# Substitutions in an antibody Fv against a cyanobacterial PIN domain protein

The antibody covers a mostly helical surface, bordered by loops, on a PIN domain-containing protein from Cyanophyceae. Hydrophobic and charged side chains lie close together there. All structures and binding outcomes below come from computation, not from measurement.

Target sequence: MMFAQDSPLVILDTSVFLSALLSKNPNSAPCQIIRYWREGRFKLVISPQLLEELVEKLLLKNIDRNDIKDILTAIFYTAIKIQGIYQATLLDQVDPNDNMFLAAAYEIGADYLVSLDKKHILPLKHYHHTQILSPNLFLQVLQNS

Starting Fv: VH: QVQLQESGPGLVKPSETLSLTCTVSGFSLKDSQAHWVRQAPGKGLEWLGVIYGENDPIYNTPFTSRLTISVDTSKNQFSLKLSSVTAADTAVYYCARGSVFAPDHWGQGTLVTVSS VL: EIVLTQSPDFQSVTPKEKVTITCRASQSVEFGLHWYQQKPDQSPKLLIKHNTELVSGIPSRFSGSGSGTDFTLTINSLEAEDAATYYCQQRTLDSYTFGQGTKLEIK

A model of the two together, with the target as the first chain:
């Protein structure tokens, strides 16, 4: 799938993928975001740490193997892959594992980080250049562009 | 702080079932990928299978008919049973915890000899 | 199934020399190529993950390189304690496979 020239760079929290794959509602915000990604409306950014987190969670949730393969294929062919060399520390005292999303966002200069985490990630509002949005708010961004 | 320890009989007779237990600490089997790997004397590493939390195990293809891996999360233990053993099953057996891509913490291994 | 073939099977080496070990995959690996060190009578120890990422606590003389189907482990100034067998490893969603191993001995 070809990207538009000015498509935003976006980090998706692992929970967005899980919510889309587990939802029985194809019109949920996570489901619509995954469709927009597949249609080329934004560029997904992935790091080795984000890929590891995603695959681990999909396997632990017993997601259908063919669905996992489909997602990984789309990532391998379309995602912007970064080296994952930046280390973020902002969440060290509350949720150090989630620093990987902030780290990837800073390393590439992502426009958005989309998350369902109301406790630690969403309250940050932004991280350097990157705006941090709920799926519903990010959908509004895509639909108004 | 992550530790894995294999236990079980060191000698098994041909045609019988090899049975091993791995006791873990420093992590939860509920949220982890747990592996069995073996190494015949003087040979390389051979992956046997993995169990992902309490999901159904995944076995290496040659072993699908003889191998059972199970987990008891309340005891922090997972186990291996390999039926109908022959001398070819003589090996050091390792349990390991993996990240998604690579087993990164290994037990010390236990030698199991198949001999009459 | 992805087959990993290492070269050489065995190499006798001198301290301070640069040593390279290669691993060739029968097809492109999905989740990168990983390297282990196994000393006699010890369990394997992870050195490198994802082609090039040095594991915390591993000496910087170890490095990994390569992509696709051809990968290399390099030891840039061999120490005596580096005498061991080295394995490459890859994963698919359903299985893990190891190379046959490369044994390094000190001359």
């Amino acid at each position: 799938m070809m990207f538009a020239q000015d498509s935003p760079l976006v980090i998706l929290d692992t929970s967005v993928f899980l919510s889309a794959l587990l939802s029985k509602n194809p019109n949920s915000a996570p489901c619509q975001i995954i469709r927009y990604w597949r249609e080329g409306r934004f560029k997904l950014v992935i790091s080795p740490q984000l890929l590891e987190e995603l695959v681990e969670k999909l396997l632990l949730k017993n997601i259908d193997r063919n669905d996992i393969k489909d997602i990984l294929t789309a990532i391998f062919y379309t995602a912007i892959k970064i080296q994952g060399i930046y280390q973020a520390t902002l969440l060290d005292q509350v949720d150090p594992n989630d620093n990987m999303f902030l780290a990837a966002a800073y390393e590439i200069g992502a426009d958005y980080l989309v998350s369902l985490d109301k406790k630690h990630i969403l309250p940050l509002k932004h991280y350097h250049h990157t705006q941090i949005l709920s799926p519903n708010l990010f959908l509004q961004v895509l639909q108004n562009s | 702080q992550v530790q894995l320890q294999e236990s079980g009989p060191g000698l098994v007779k041909p045609s019988e079932t090899l049975s091993l237990t791995c006791t873990v600490s420093g992590f939860s089997l509920k949220d982890s990928q747990a592996h069995w790997v073996r190494q015949a004397p003087g040979k390389g590493l051979e992956w046997l299978g993995v169990i992902y939390g309490e999901n159904d195990p995944i076995y290496n293809t040659p072993f699908t008919s003889r191998l059972t891996i199970s987990v008891d999360t309340s005891k922090n233990q997972f186990s291996l049973k390999l039926s109908s053993v022959t001398a070819a099953d003589t090996a050091v057996y390792y349990c390991a915890r993996g990240s998604v891509f690579a087993p990164d913490h290994w037990g010390q291994g236990t030698l199991v000899t198949v001999s009459s | 199934e992805i087959v990993l073939t290492q070269s050489p099977d065995f190499q006798s080496v001198t301290p301070k020399e640069k040593v390279t070990i290669t691993c060739r995959a029968s097809q492109s690996v999905e989740f990168g190529l990983h390297w282990y060190q196994q000393k006699p009578d010890q369990s394997p120890k992870l050195l490198i993950k994802h082609n090039t990422e040095l594991v915390s606590g591993i000496p910087s003389r170890f490095s990994g390189s390569g992509s696709g189907t051809d990968f290399t482990l390099t030891i840039n100034s061999l120490e005596a304690e580096d005498a061991a067998t080295y394995y490459c490893q890859q994963r698919t969603l359903d299985s893990y496979t190891f190379g046959q191993g490369t044994k390094l001995e000190i001359k």

Numbering runs sequentially along each chain rather than following an antibody scheme. Antibody residues are marked VH or VL, and unmarked residues belong to the target. Each mutant is compared with the parent, the best design so far.

## VH S32→M

VH S32, in CDR-H1, has no lasting contact with the target. What does methionine here do to affinity?

It greatly reduces predicted affinity, and the parent stays. The mutant cannot be placed reliably on the target, so contacts offer no explanation. The longer side chain may disturb the loop.

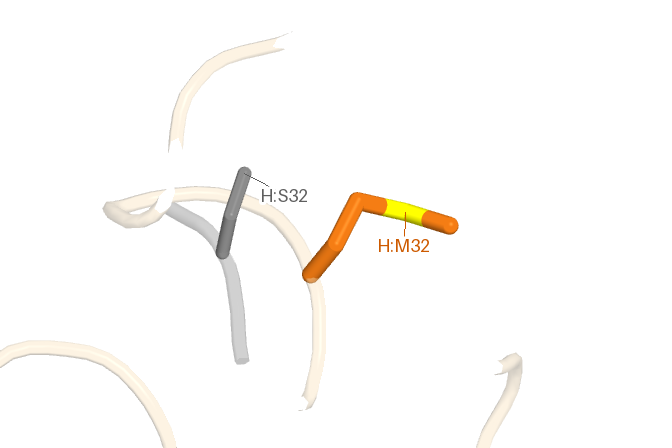
VH S32→M, with the old side chain gray and the new one orange; target residues, blue in close-ups, are too distant to appear here. Dashes in these pictures mark polar contacts in a single prediction; the text goes by what most predictions agree on, which may be fewer bonds.

## VH Y52→T / VL R91→E / VL D94→N

VH Y52 in CDR-H2 rests against L59. In CDR-L3, VL R91 grazes L59 and VL D94 grazes R65 and K69. What is the expected effect of replacing all three?

Binding is expected to diminish sharply, and the mutant, which has no dependable binding mode, is dropped. Lost aromatic packing or altered charge could be responsible, but the substitutions cannot be judged separately.

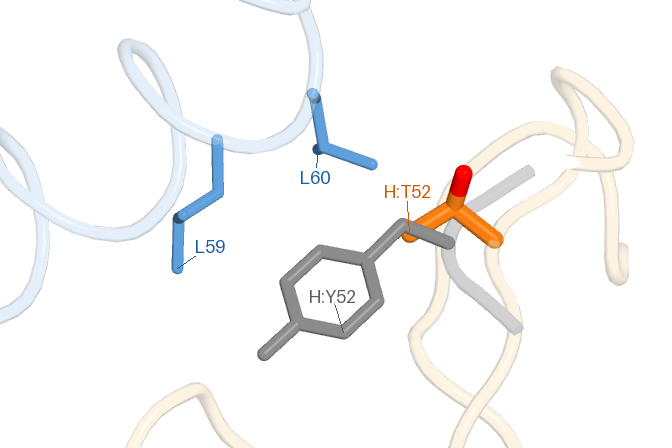
VH Y52→T beside L59 and L60, with the mutant overlaid on the parent's pose.

## VL F31→P

VL F31, in CDR-L1, lies against the hydrophobic V55, L72 and F76. How would you describe the impact of proline on binding?

Strongly negative, according to the prediction, so phenylalanine stays. No convincing complex emerges. Proline probably covers much less of this patch, and it also constrains the backbone.

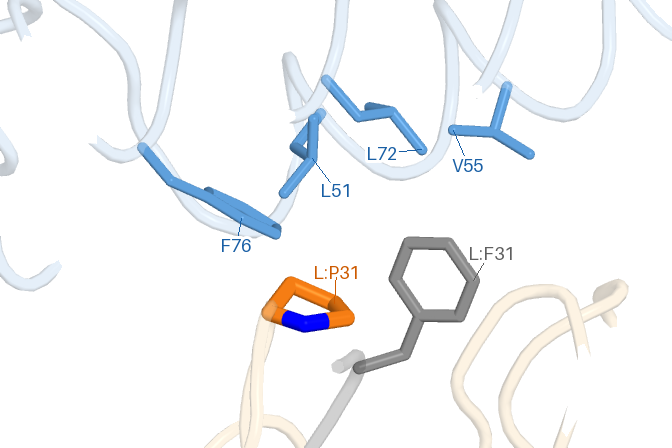
VL F31→P with L51, V55, L72 and F76.

## VL D94→K

VL D94 lightly touches the basic R65 and K69. What happens to affinity when it becomes lysine?

Predicted affinity falls steeply, and the parent is retained. The mutant's placement is uncertain, but a plausible cause is that a charge complementary to these residues becomes one that repels them.

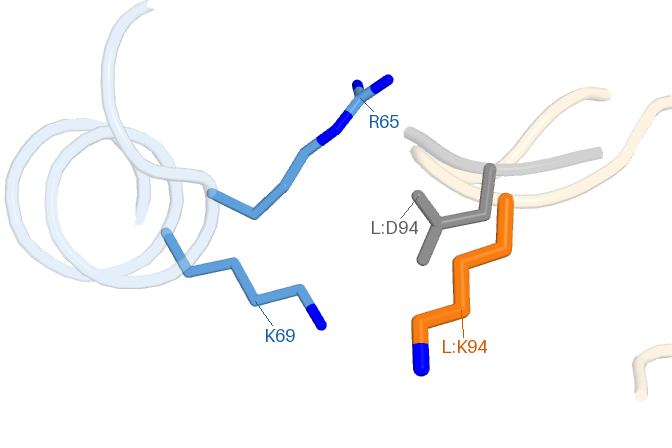
VL D94→K near R65 and K69, with the mutant superimposed on the parent's pose.

## VH N55→Y

VH N55, in CDR-H2, hydrogen-bonds to the backbone of L59. What effect should tyrosine have?

It is expected to diminish binding and is not kept. The bound arrangement is unclear, though a long aromatic side chain would probably struggle to reproduce the short amide's hydrogen bond.

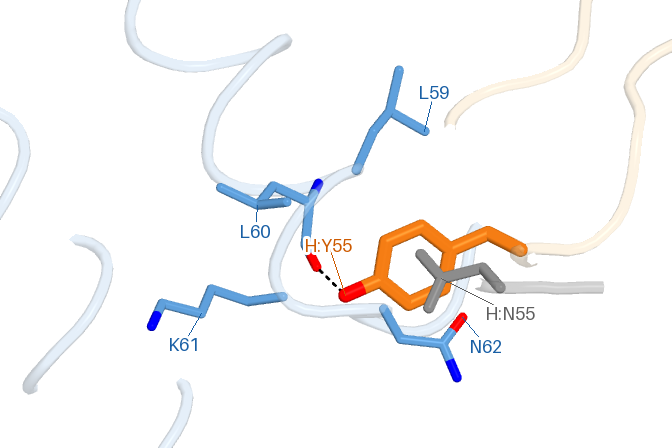
VH N55→Y alongside L59, L60, K61 and N62.

## VH Q33→N

VH Q33, in CDR-H1, just brushes E56. What is the impact of shortening it to asparagine?

Very negative in the model, and the parent stands. The amide is preserved, yet the Fv finds no reliable position. So light a contact does not explain so large a loss.

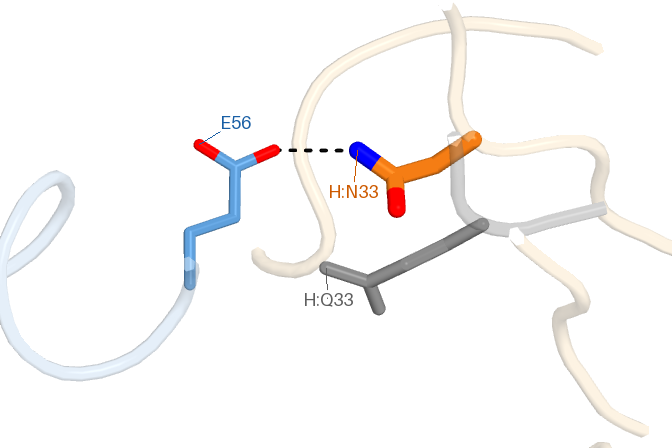
VH Q33→N next to E56.

## VH D31→F

VH D31, also in CDR-H1, makes only glancing contact with E56. What does phenylalanine do to affinity?

It lowers computed affinity by a wide margin, so aspartate remains. Without a trustworthy complex the cause is open, but a hydrophobic ring may be ill suited to this edge of the interface.

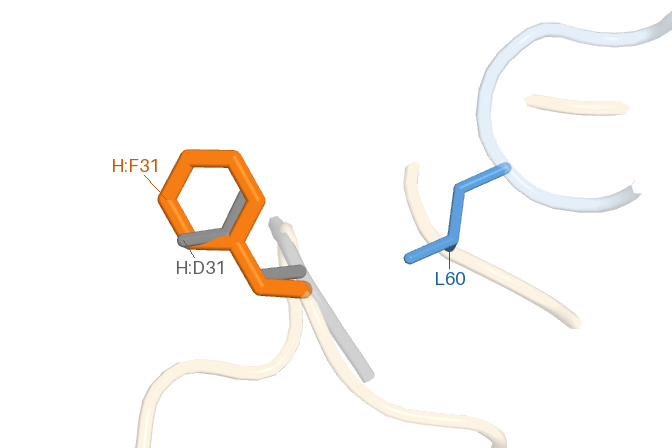
VH D31→F near L60, with the mutant laid over the parent's pose.

## VH I58→Q / VH F101→W / VL D94→S

VH I58 in CDR-H2 skims R65, VH F101 in CDR-H3 presses against L51 and E52, and VL D94 grazes R65 and K69. What is the expected effect of this combination?

Binding is expected to weaken, and none of the three is adopted. The docking is uncertain. The larger ring or the missing negative charge might matter, but no single substitution can be blamed.

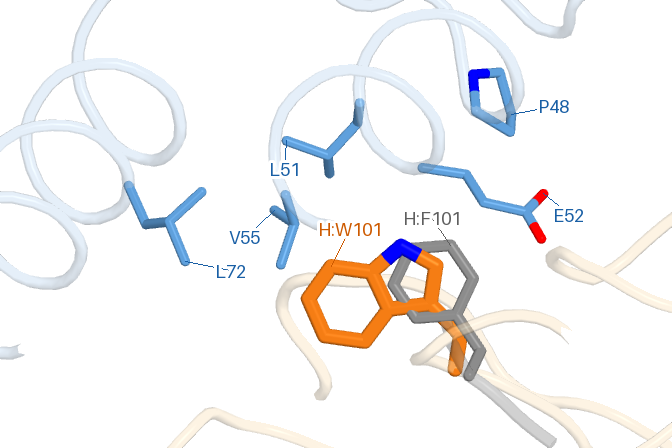
VH F101→W among P48, L51, E52, V55 and L72.

## VH D56→N

VH D56, in CDR-H2, makes no persistent target contact. How would you describe the impact of exchanging its acid for an amide?

Positive, the prediction says, and this mutant becomes the parent. VH N56 hydrogen-bonds to the backbone of L59, while VH N55 gives up its own bond there. Asparagine can donate a hydrogen bond to a carbonyl, which aspartate cannot. Since one bond replaces another, however, any advantage may depend on the surrounding residues.

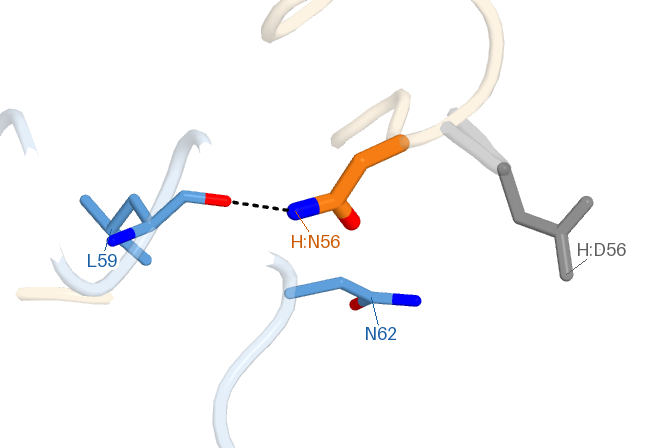
VH D56→N with L59 and N62.

## VH F101→R

The ring of VH F101 sits against L51 and E52. What does arginine do to affinity?

It raises predicted affinity greatly and is carried forward. VH R101 lies along E53 and M100 and forms a salt bridge with E53. The Fv shifts: VL F31 and VL R91 now meet E52, VL H50 meets Q49, and VH Q33 loses packing against E56. A long, positively charged side chain probably suits this acidic stretch of helix better than a ring does.

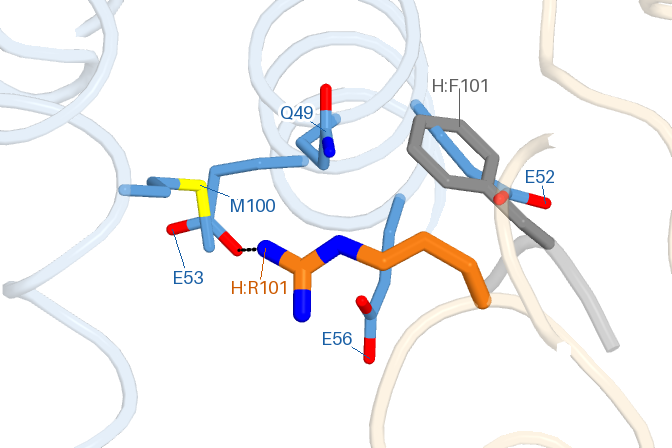
VH F101→R with Q49, E52, E53, E56 and M100, the earlier binder overlaid on the new pose.

## VL T92→D

VL T92, in CDR-L3, has no stable contact with the target. What effect is expected from aspartate?

Much weaker binding is expected, so threonine stays. Aspartate makes no stable contact either, but VL F31 loses its packing against L72. The harm may be indirect, arising from a change in the light-chain loops.

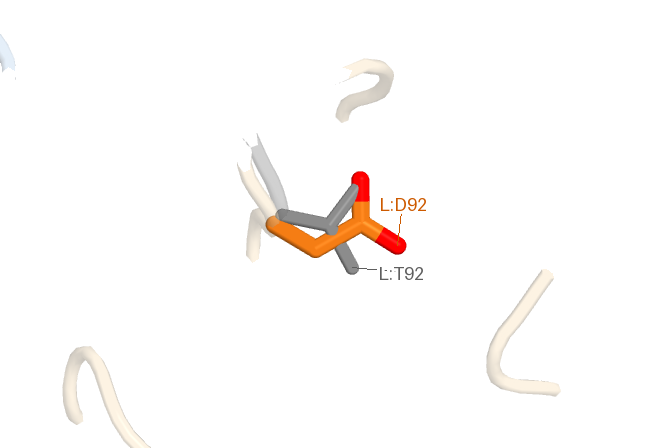
VL T92→D, with no target residue near enough to show.

## VH P57→T

VH P57, in CDR-H2, only just reaches R65. What is the impact of threonine?

Negligible, as modelled, and the parent is kept. Threonine grazes R65 in the same way, although VH R101 loses contact with M100. The proline ring appears dispensable here.

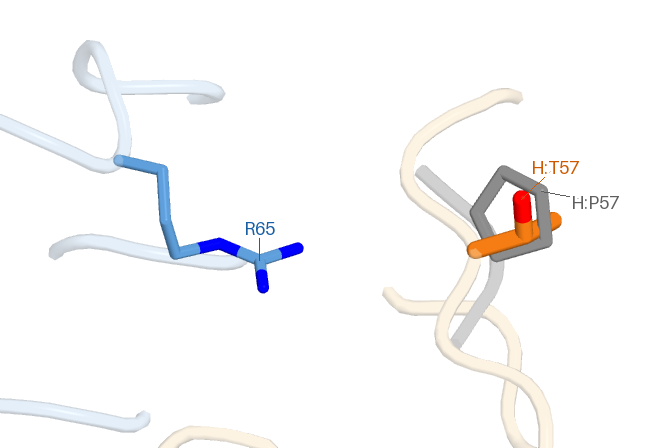
VH P57→T beside R65.

## VH D31→V

In the current parent, VH D31 lightly brushes L60. What does valine do to affinity?

It sharply reduces predicted affinity and is discarded. Valine brushes L60 too, so the contacts leave the loss unexplained. Because phenylalanine also fares badly, this position may need aspartate's polarity or charge.

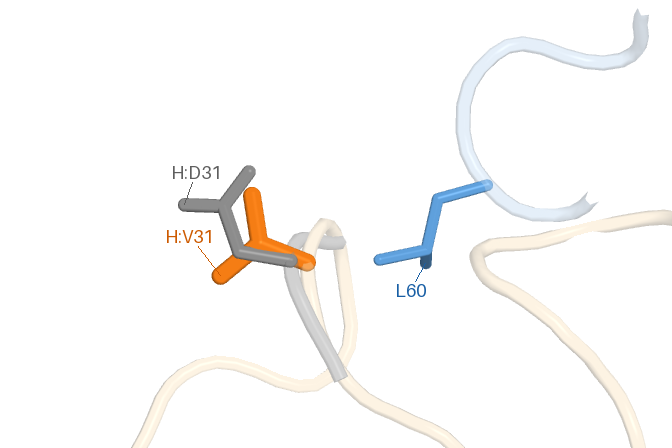
VH D31→V beside L60.

## VH Q33→P / VH G98→W / VL L93→F

VH Q33 and the CDR-H3 residue VH G98 both graze E56, while VL L93 in CDR-L3 nestles against L59, I68, K69 and L72. What is the expected effect of changing them together?

The combination is expected to enhance binding, and it becomes the parent. VL F93 keeps leucine's partners and adds V55 and R65. VH P33 packs against E56, which VH W98 only skims. VH V100 gains packing against E53 and a backbone hydrogen bond to E56, and VH R101 gains a backbone hydrogen bond to N97. Meanwhile VH R101 parts from M100, and VL F31 from L72.

Fuller hydrophobic coverage and a better-seated CDR-H3 could both contribute, but the credit belongs to the set.

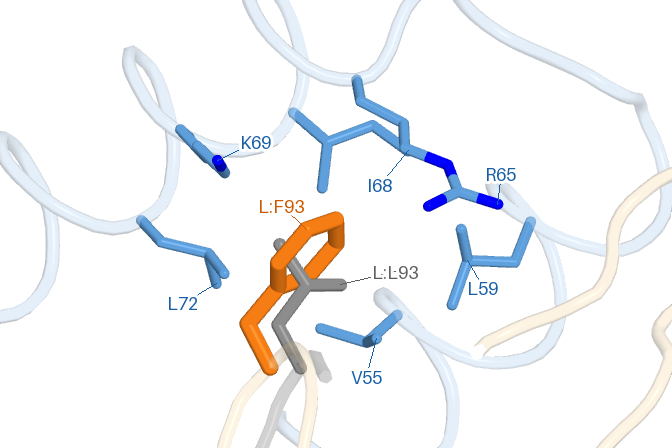
VL L93→F among V55, L59, R65, I68, K69 and L72.

## VH A34→L / VH N56→D / VL E53→Q

VH A34 in CDR-H1 has no regular target contact, VH N56 hydrogen-bonds to R65 and the L59 backbone, and VL E53 in CDR-L2 leans on Q87. How would you describe the joint impact of these substitutions?

Negligible by prediction, so the parent is unchanged. VH L34 still lacks a steady partner, VH D56 makes a backbone hydrogen bond to R65, and VL Q53 packs against and hydrogen-bonds to Q49. VH N55 bonds to the backbones of L59 and L60, VH Y52 reaches E56, and VH P57 loses its backbone bond to R65. Gains and losses seem to cancel.

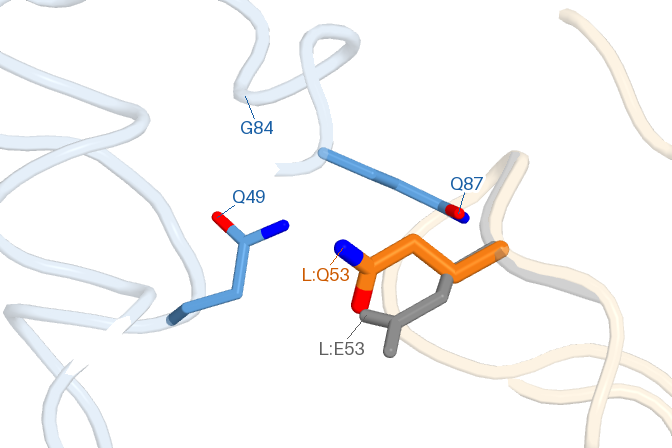
VL E53→Q with Q49, G84 and Q87.

## VH G53→N

VH G53, in CDR-H2, has a faint contact with L60. What does asparagine do to affinity?

It leaves predicted affinity about the same and is not adopted. VH N53 hydrogen-bonds to N62 and the L60 backbone, while VH Y52 gains packing against E56 and VH I58 against L59. The new bonds may merely repay the cost of displacing water.

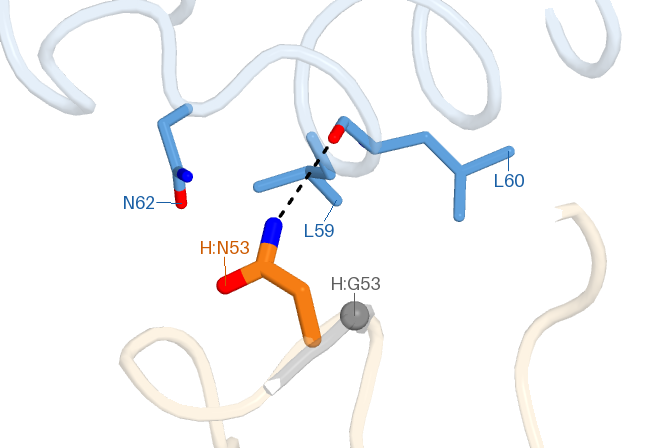
VH G53→N near L59, L60 and N62.

## VH N56→D

VH N56 bonds to R65 and the backbone of L59. What is the expected effect of restoring aspartate alone?

Essentially none is expected, and the parent keeps asparagine. VH D56 makes a backbone hydrogen bond to R65 as VH P57 loses one, VH N55 bonds to the L59 and L60 backbones, and VH Y52 meets E56. VH N55 apparently compensates, so the earlier advantage of VH N56 does not show in this background.

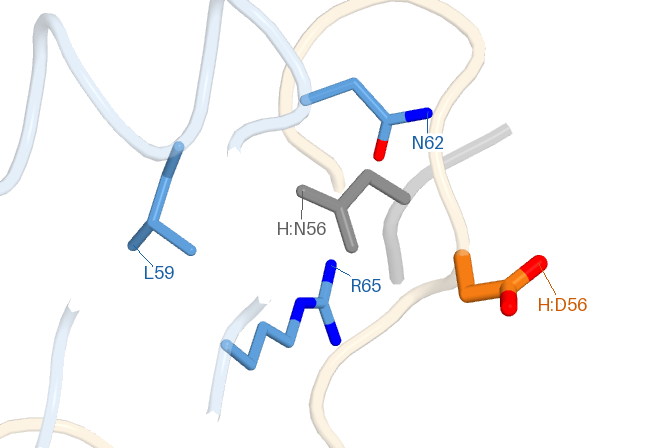
VH N56→D with L59, N62 and R65.

## What this target wants from a binder

The best design carries VH Q33→P / VH D56→N / VH G98→W / VH F101→R / VL L93→F. It is predicted to bind far better than the starting Fv, with a confidently modelled interface.

Final Fv: VH: QVQLQESGPGLVKPSETLSLTCTVSGFSLKDSPAHWVRQAPGKGLEWLGVIYGENNPIYNTPFTSRLTISVDTSKNQFSLKLSSVTAADTAVYYCARWSVRAPDHWGQGTLVTVSS VL: EIVLTQSPDFQSVTPKEKVTITCRASQSVEFGLHWYQQKPDQSPKLLIKHNTELVSGIPSRFSGSGSGTDFTLTINSLEAEDAATYYCQQRTFDSYTFGQGTKLEIK

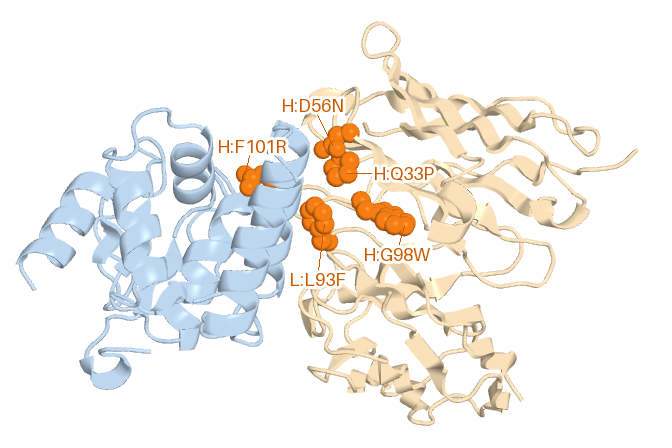
The final complex, with the target pale blue, the binder pale orange and side chains that differ from the start as orange spheres.

The predictions most clearly favor arginine at VH 101, which in the final complex forms salt bridges with E53 and D98 despite the nearby positive charge of K57. VH P33, VH S99 and VH V100 engage E56 through packing and hydrogen bonds, while VL H50 and VL R91 meet E52.

For the hydrophobic surface, they favor aromatic side chains: VL F31 against L51 and V55, VH Y52 against L59 and L60, and VL F93 across V55, L59, I68 and L72, although the last two positions are varied only in combinations. CDR-H2 appears to benefit from an amide at VH 55 or VH 56 that can reach the L59 backbone. At the rim, the acidic VL E30 pairs with K81.

The predictions disfavor proline at VL 31, aspartate at VL 92, lysine at VL 94, hydrophobic replacements at VH 31 and VH 32, asparagine at VH 33 and tyrosine at VH 55. Several of these positions hardly touch the target, so sparse contact does not make a residue safe to change, just as added hydrogen bonds do not guarantee better predicted binding.